Designing a minibinder against Bartonella PhoE

This site on PhoE, a broad specificity phosphatase from Bartonella, poses a problem of mixed chemistry: oily side chains lie among acidic and basic ones, and covering a charge without giving it a partner can be costly. A 93-residue minibinder approaches it mainly with two helices. All structures and binding effects described here are computed, not measured.

Target sequence: MAEIIIMTHGMTRAEQRGIFPGNESLDSDVLLPEKFSVQKGMNVVCANLTSSIRTVELLGLDFKIDFSIPVIDYGHWQRKALKELANEEEDELEQWLSDPYSAPHGGTSFKTLYDKTVDWLEQANYAEPTLIVADANFLRMVMIDVLKAPLSSLFKIDIAPLTSIKFVKRHDHSKISLFPSNIE

Starting binder: MSIEEVLEQNSEKTEYEKDMLEVIIRLAKRRFKKLVKELKEDDDYEGLSDEEIKEKAYQKVLKRFDRLLAVIDKFFPDEDAKQKFLEKQIKNN

Backbone model:
Amino acid sequence: MAEIIIMTHGMTRAEQRGIFPGNESLDSDVLLPEKFSVQKGMNVVCANLTSSIRTVELLGLDFKIDFSIPVIDYGHWQRKALKELANEEEDELEQWLSDPYSAPHGGTSFKTLYDKTVDWLEQANYAEPTLIVADANFLRMVMIDVLKAPLSSLFKIDIAPLTSIKFVKRHDHSKISLFPSNIE
Amino acid sequence: MSIEEVLEQNSEKTEYEKDMLEVIIRLAKRRFKKLVKELKEDDDYEGLSDEEIKEKAYQKVLKRFDRLLAVIDKFFPDEDAKQKFLEKQIKNN
């Protein structure tokens, strides 16, 4: 597989409003990072998420939606205010926050998302270097699999919006490459 | 330091992040109160003072929530500040 760069989508309205995620678009004030550039002819795909689609649109790139990229479904918690959910389903929220195998919302557990991401990494076969725009949870699961870390590592990985990380797969290993994001 | 003061010192965080801090502390306090009640009724803990029971309950919360409490590291300059805050908000409030 050729090298992939995974970029997280821009800041969403849900994050700005304290709403549990439900496929919201980008916040109106999102700006592209000044130092991000895409090589001419690079293959560009995004997850099937409004935030990912809007991010590639703002980049001004030709792209395709790759429906095989796993996305998390938050079930009946979508678009609920986090504080209201804490009042209405306090035990369920504690369970979800403590146990990545749980899905009290009725959607996708972090464990299920991880398993789908592992399967995706095994099946993905891009012929050319590819930019993938997706959510932070997908990027976390890719990092965890590449590093062979425990799933609980997801709680230790903070990823800002519009963060890019390169992954290089070889015969006997995978490598994570980080780039400077200095502003001049 | 109060939760309001911590939130004021972290005004650049998103509303989701700030709400998550409040929710995590609320859940930890709720769990602490439940454990204190349970330990007071547990024969294995008979004879402990109220303060000894609270300390045991607090340590159980820290262990149960250890991964979740790491999520809020970003609100504190160091571990000492975080631990003083947690003790005040969970055990002593």

Each variant is compared with the parent, the best design so far. Edited residues always belong to the binder, and the residues they touch belong to the target.

1. Binder Tyr16 rests against target Glu15, Gly18, Ile19 and Leu82, while Arg30 forms salt bridges with Glu90, Asp91 and Glu94. What follows from changing tyrosine 16 to valine and arginine 30 to glutamine? Predicted binding is about the same. Val16 touches only target Glu15, and Gln30 only Glu90. The lost contacts would suggest a penalty, so they do not explain the result.

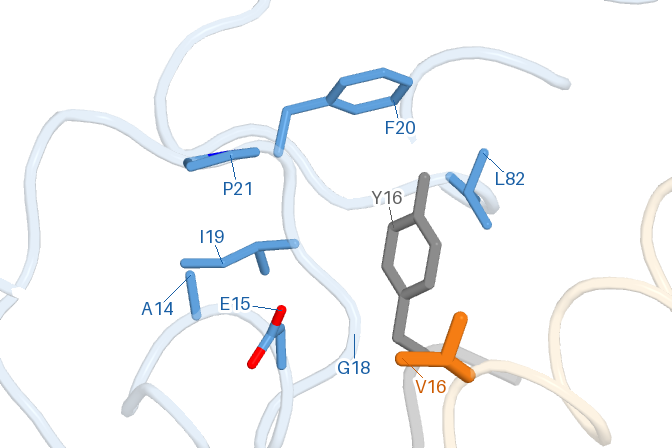
Tyrosine 16 to valine near target Glu15, Ile19 and Leu82, with the old side chain gray, the new one orange and target residues blue. In every panel, a dashed line is a polar contact in that particular model; only those that persist from model to model count as bonds in the text.

2. Binder Glu15 lies against target Gln16 and Arg17, and Leu27 against Glu90 and Glu94. How does a variant with glutamate 15 to aspartate and leucine 27 to lysine fare? It is predicted to bind far worse, and no reliable complex emerges. Lysine may place a charge too near the oily target Leu93 and Leu97, but the shorter acid could also be responsible.

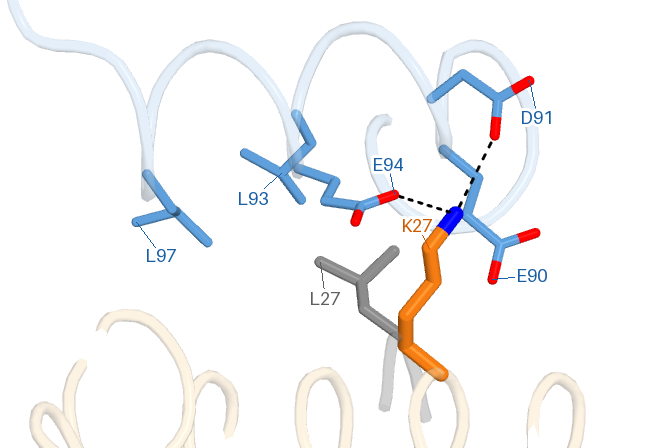
Leucine 27 to lysine near target Glu90, Leu93, Glu94 and Leu97.

3. Binder Glu22 pairs with target Lys83, Lys34 grazes Asp91, and Lys74 pairs with Asp158. What comes of glutamate 22 to serine, lysine 34 to arginine and lysine 74 to aspartate? The modelled interaction gets weaker. Arg34 gains a salt bridge to Asp91, but Ser22 loses steady contact and Asp74 sits near the like-charged Asp158. Together, the losses may outweigh the gain.

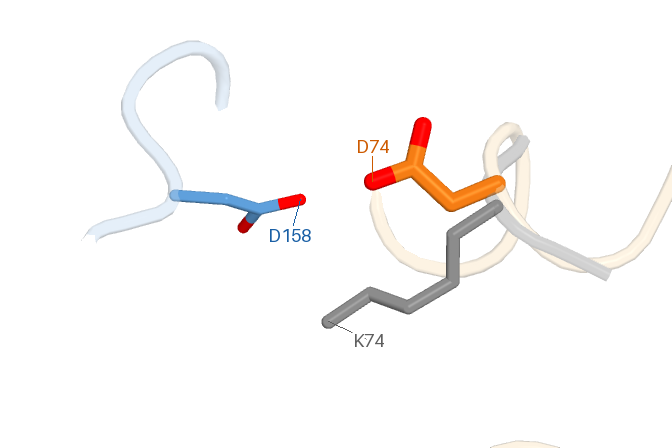
Lysine 74 to aspartate near target Asp158.

4. Binder Asp19 touches target Leu82 and forms a salt bridge with Lys83, while Arg67 meets Ser152 and Phe155. What happens with aspartate 19 to serine and arginine 67 to phenylalanine? The variant matches the parent in silico. Ser19 keeps both neighbours without the salt bridge, and Phe67 adds Lys156. A loss and a gain may cancel, or neither may matter much.

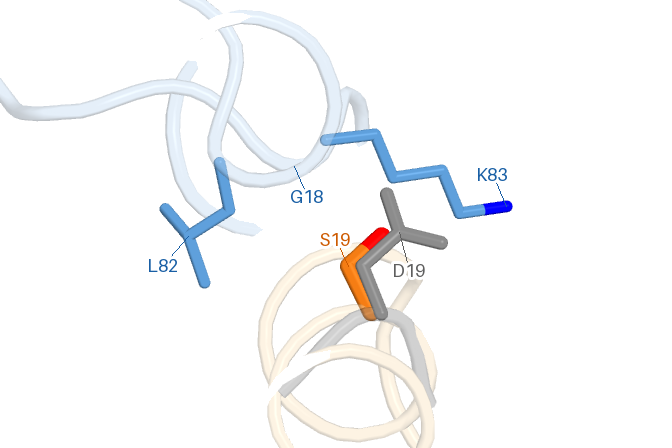
Aspartate 19 to serine near target Leu82 and Lys83.

5. Binder Tyr16 hydrogen-bonds, backbone to backbone, with target Glu15, and Arg67 lies on Ser152 and Phe155. What is the effect of tyrosine 16 to isoleucine with arginine 67 to asparagine? Predicted binding hardly moves. Ile16 retains Gly18 and Leu82 but not the hydrogen bond, and Asn67 keeps only Phe155. Binder Leu27 now reaches target Leu93, which may offer some compensation.

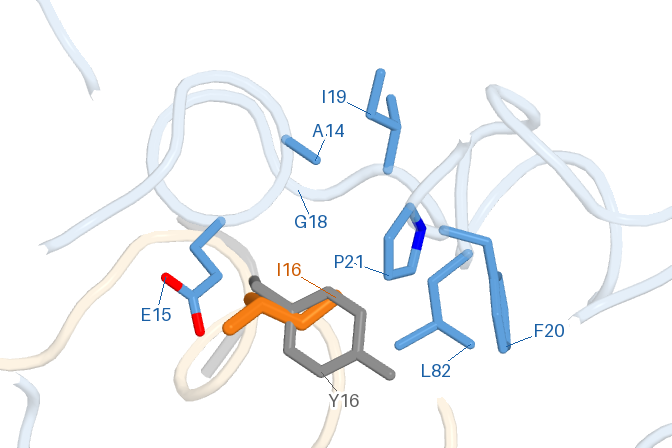
Tyrosine 16 to isoleucine near target Gly18, Ile19 and Leu82.

6. Binder Asp19, Arg64 and Lys74 form salt bridges with target Lys83, Glu94 and Asp158, respectively. Where do aspartate 19 to asparagine, arginine 64 to aspartate and lysine 74 to glutamate leave the design? It stays level with the parent in silico. Asn19 still touches Leu82 and Lys83, Asp64 has no lasting contact, and Glu74 faces Asp158. These salt bridges may contribute little, and an acid at 74 need not explain variant 3.

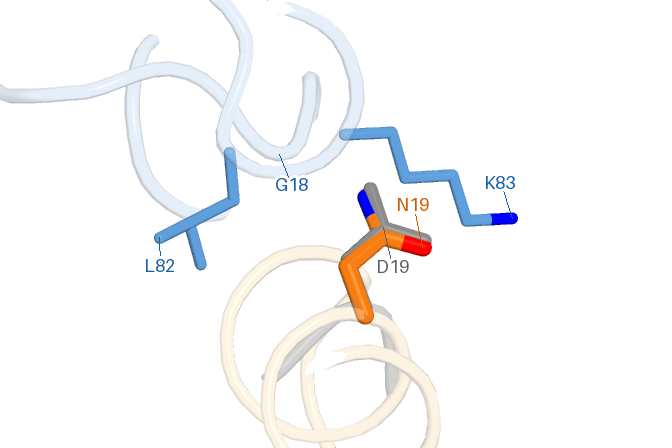
Aspartate 19 to asparagine near target Leu82 and Lys83.

7. Binder Val23 sits on target Ala86 and Leu93, Leu27 on Glu90 and Glu94, and Lys74 by Asp158. What do valine 23 to aspartate, leucine 27 to histidine and lysine 74 to glutamine do? They are predicted to diminish binding sharply, leaving no trustworthy binding geometry. Burying an acid against nonpolar residues is a plausible cause, though the edits cannot be separated.

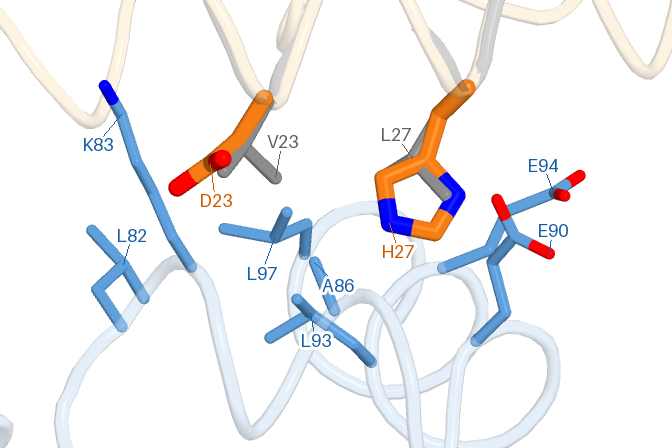
Valine 23 to aspartate and leucine 27 to histidine, overlaid on the parent's pose near target Ala86, Glu90, Leu93 and Glu94.

8. Binder Tyr16 contacts target Glu15, Gly18, Ile19 and Leu82. What does tyrosine 16 to tryptophan do by itself? It is predicted to boost binding, and the variant becomes the parent. Trp16 preserves those contacts and the backbone hydrogen bond while reaching Phe20. Its larger ring probably covers more of this nonpolar patch.

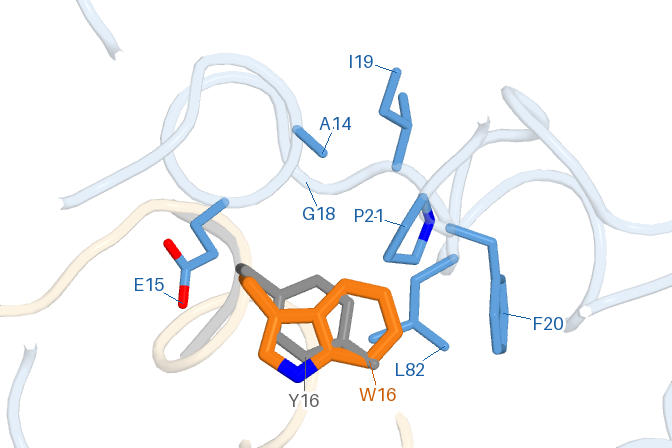
Tyrosine 16 to tryptophan near target Ile19, Phe20 and Leu82.

9. Binder Trp16 spans the patch around target Ile19, Phe20 and Leu82, and Phe65 leans on Glu94. How do tryptophan 16 to lysine and phenylalanine 65 to lysine compare? The variant underperforms in silico. Lys16 keeps only target Glu15, and Lys65 finds no stable partner. Losing aromatic packing at either position could account for the decline.

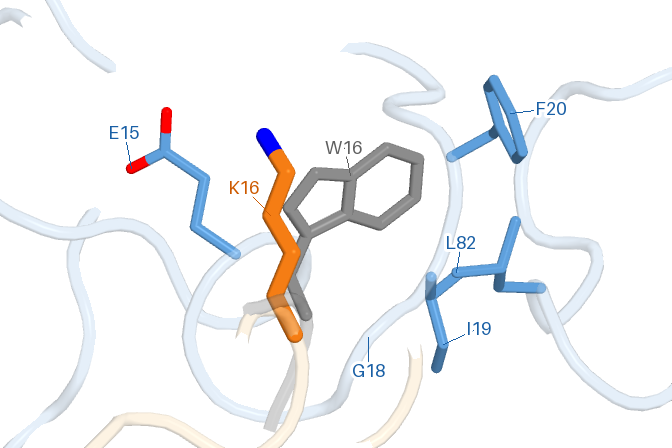
Tryptophan 16 to lysine near target Glu15, Ile19, Phe20 and Leu82.

10. Binder Glu15 touches target Gln16 and Arg17 and shares a backbone hydrogen bond with target Glu15, while Arg67 meets Ser152 and Phe155. What results from glutamate 15 to glutamine and arginine 67 to phenylalanine? Modelled binding is essentially unchanged. Gln15 adds Gly18 and Phe67 adds Lys156, but these contacts are apparently worth little.

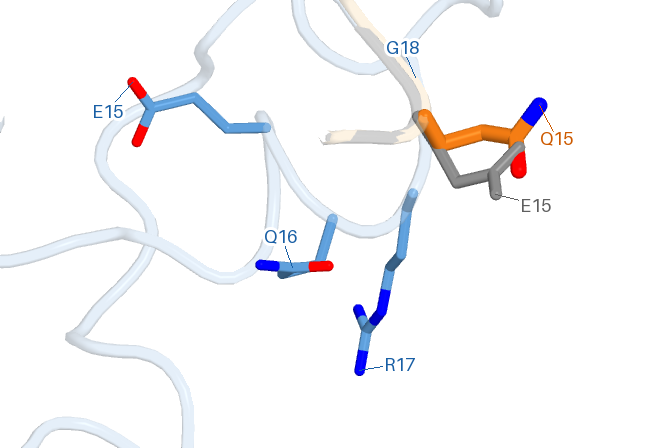
Glutamate 15 to glutamine near target Gln16, Arg17 and Gly18.

11. Binder Met20 touches target Leu82 and Leu97, and Leu27 touches Glu90 and Glu94. What about methionine 20 to valine with leucine 27 to tyrosine? The variant is predicted to bind about as well as the parent. Val20 only brushes Leu82, whereas Tyr27 adds Leu93, Leu97 and a hydrogen bond to the Glu90 backbone. The ring may supply packing that the shorter valine gives up.

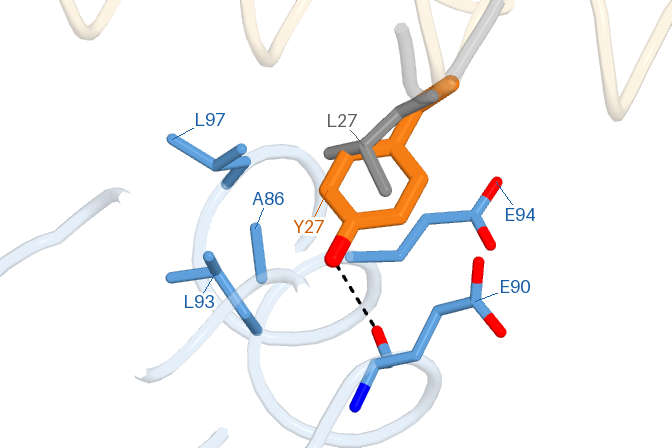
Leucine 27 to tyrosine near target Glu90, Leu93, Glu94 and Leu97.

12. Binder Glu15 adjoins target Gln16 and Arg17, and Leu68 rests on Leu97. What happens when glutamate 15 to glutamine accompanies leucine 68 to methionine? The modelled interaction gets stronger, and both edits are carried forward. Gln15 again reaches Gly18, while Met68 adds Ser98. Variant 10 showed no gain with Gln15, which hints that the flexible methionine helps, but neither edit is tested alone.

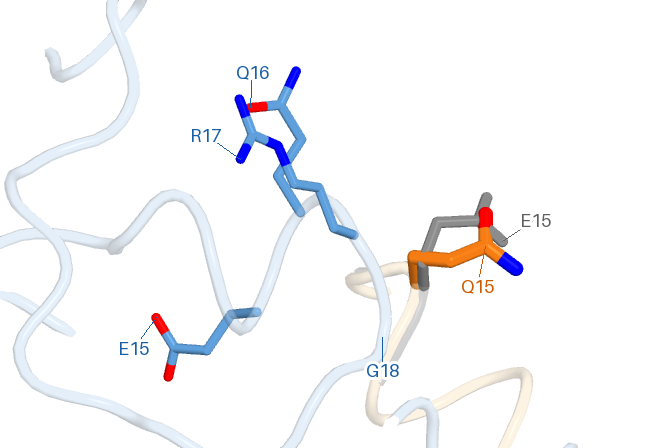
Glutamate 15 to glutamine beside target Glu15, Gln16, Arg17 and Gly18.

13. Binder Arg31 now forms salt bridges with target Asp91 and Glu94. What is the effect of arginine 31 to leucine? Predicted binding holds steady, although Leu31 makes no consistent contact. Charge pairs exposed to water often yield little net benefit, and neighbouring binder Arg30 may already serve these acids.

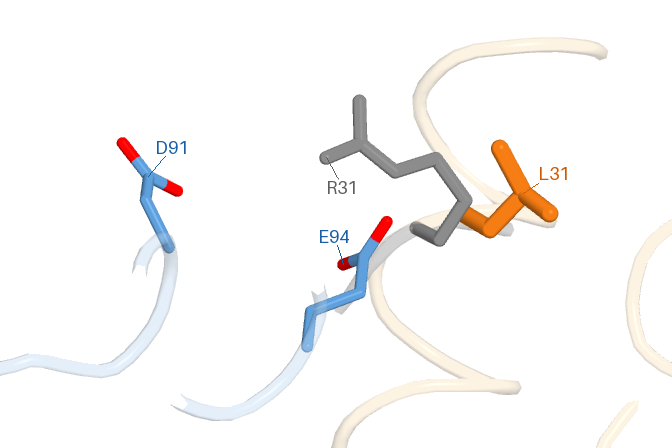
Arginine 31 to leucine near target Asp91 and Glu94.

14. Binder Trp16 reaches target Phe20, Arg26 hydrogen-bonds to Asn87, and Arg67 touches Phe155 and bonds to the Ser98 backbone. How does the design respond to tryptophan 16 to tyrosine, arginine 26 to lysine and arginine 67 to phenylalanine? It ties with the parent in silico. Tyr16 loses Phe20, Lys26 bonds to Asn87 and the Ala86 backbone, and Phe67 settles among Ser98, Pro100, Phe110, Ser152, Leu154 and Phe155. That packing may offset giving up the tryptophan.

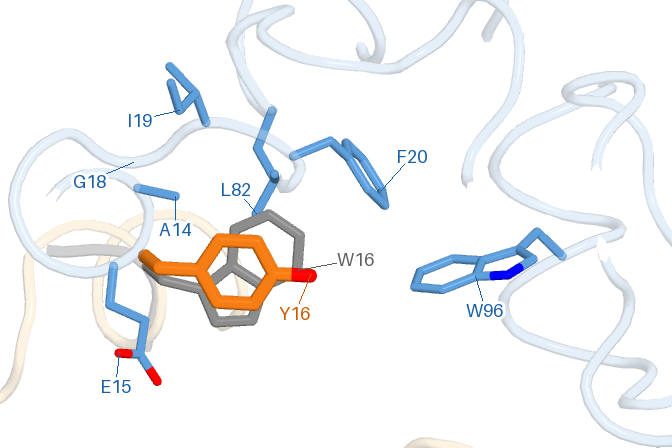
Tryptophan 16 to tyrosine near target Ile19, Phe20 and Leu82.

15. Binder Asp19 lies against target Lys83. What does aspartate 19 to glutamate bring? The variant is predicted to bind worse. Glu19 adds Leu82, but contacts disappear between binder Thr14 and target Glu15, Val23 and Lys83, and Leu27 and Leu93. Since serine and asparagine were tolerated in other combinations, the extra length may be nudging the helix out of place.

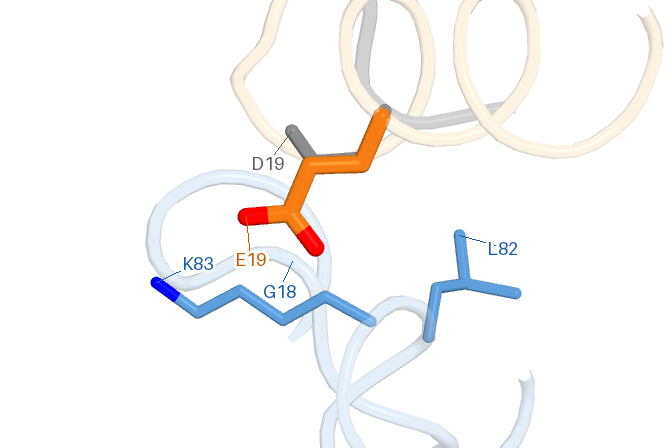
Aspartate 19 to glutamate near target Leu82 and Lys83.

16. Binder Arg67 touches target Phe155 and hydrogen-bonds to the Ser98 backbone. What comes of arginine 67 to lysine? The modelled interaction is much as before. Lys67 keeps Phe155 and trades the hydrogen bond for contact with Ser152, suggesting that arginine's head group is not essential here.

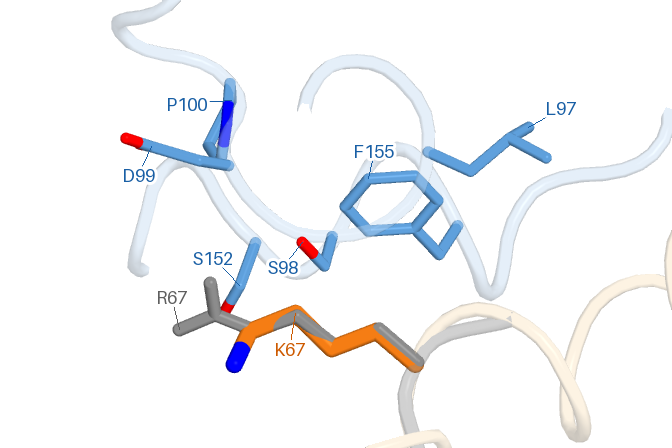
Arginine 67 to lysine near target Ser98, Ser152 and Phe155.

17. Binder Thr14 touches target Met11 and Glu15, Arg67 meets Ser98 and Phe155, and Ala70 skims Phe155. What follows from threonine 14 to serine, arginine 67 to phenylalanine and alanine 70 to glycine? The variant outperforms the parent in silico, and all three edits are kept. Ser14 and Gly70 keep their predecessors' contacts, while Phe67 occupies the same largely nonpolar pocket as in variant 14, this time with Trp16 present. Filling it plausibly helps, but Phe67 is never tested alone and brought no net gain in variants 4, 10 and 14.

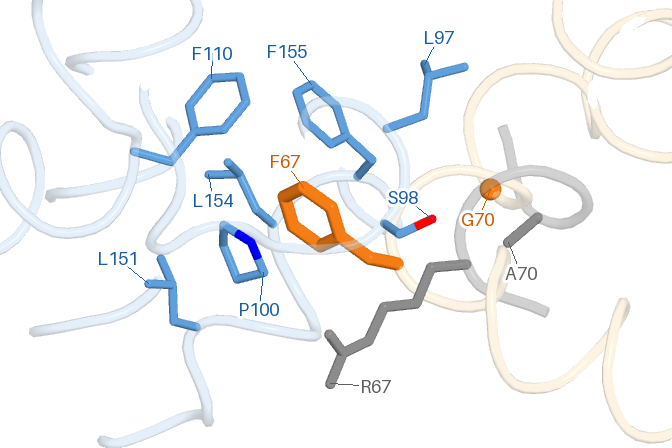
Arginine 67 to phenylalanine and alanine 70 to glycine near target Pro100, Phe110, Leu154 and Phe155.

Variant 17 is the best design overall, with a confidently modelled interface and far better predicted binding than the start. It carries the new residues Ser14, Gln15, Trp16, Phe67, Met68 and Gly70.

Final binder: MSIEEVLEQNSEKSQWEKDMLEVIIRLAKRRFKKLVKELKEDDDYEGLSDEEIKEKAYQKVLKRFDFMLGVIDKFFPDEDAKQKFLEKQIKNN

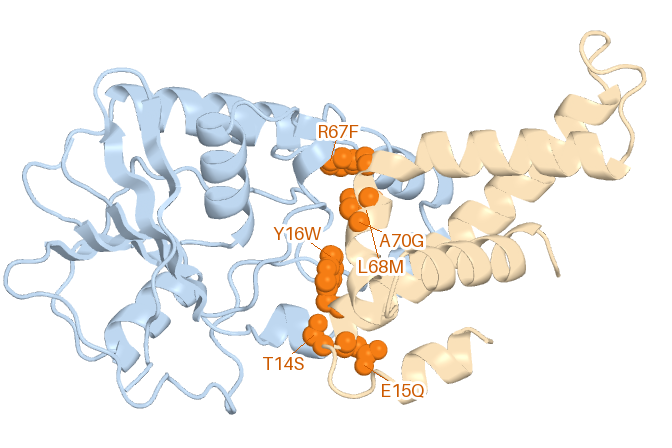
The whole final complex, with the target pale blue, the binder pale orange and side chains that differ from the start as orange spheres.

The predictions favor a binder that covers this target's nonpolar patches. The clearest preference is tryptophan at binder position 16, against target Ile19, Phe20 and Leu82. With less certainty, they favor phenylalanine at 67 among target Pro100, Phe110, Leu154 and Phe155, methionine at 68 by target Leu97, and glutamine at 15 along the target backbone. Between these patches, binder positions 20, 23, 27 and 65 appear suited to hydrophobic or aromatic side chains.

The salt bridges from binder positions 19, 30, 31, 64 and 74 complement the target's charges, but each can be lost in some variant without a net predicted cost. The predictions favor a short polar residue at 19 and argue against glutamate there. On the weaker evidence of combined edits, they also argue against aspartate at 15 or 23, lysine at 16 or 65, and lysine or histidine at 27.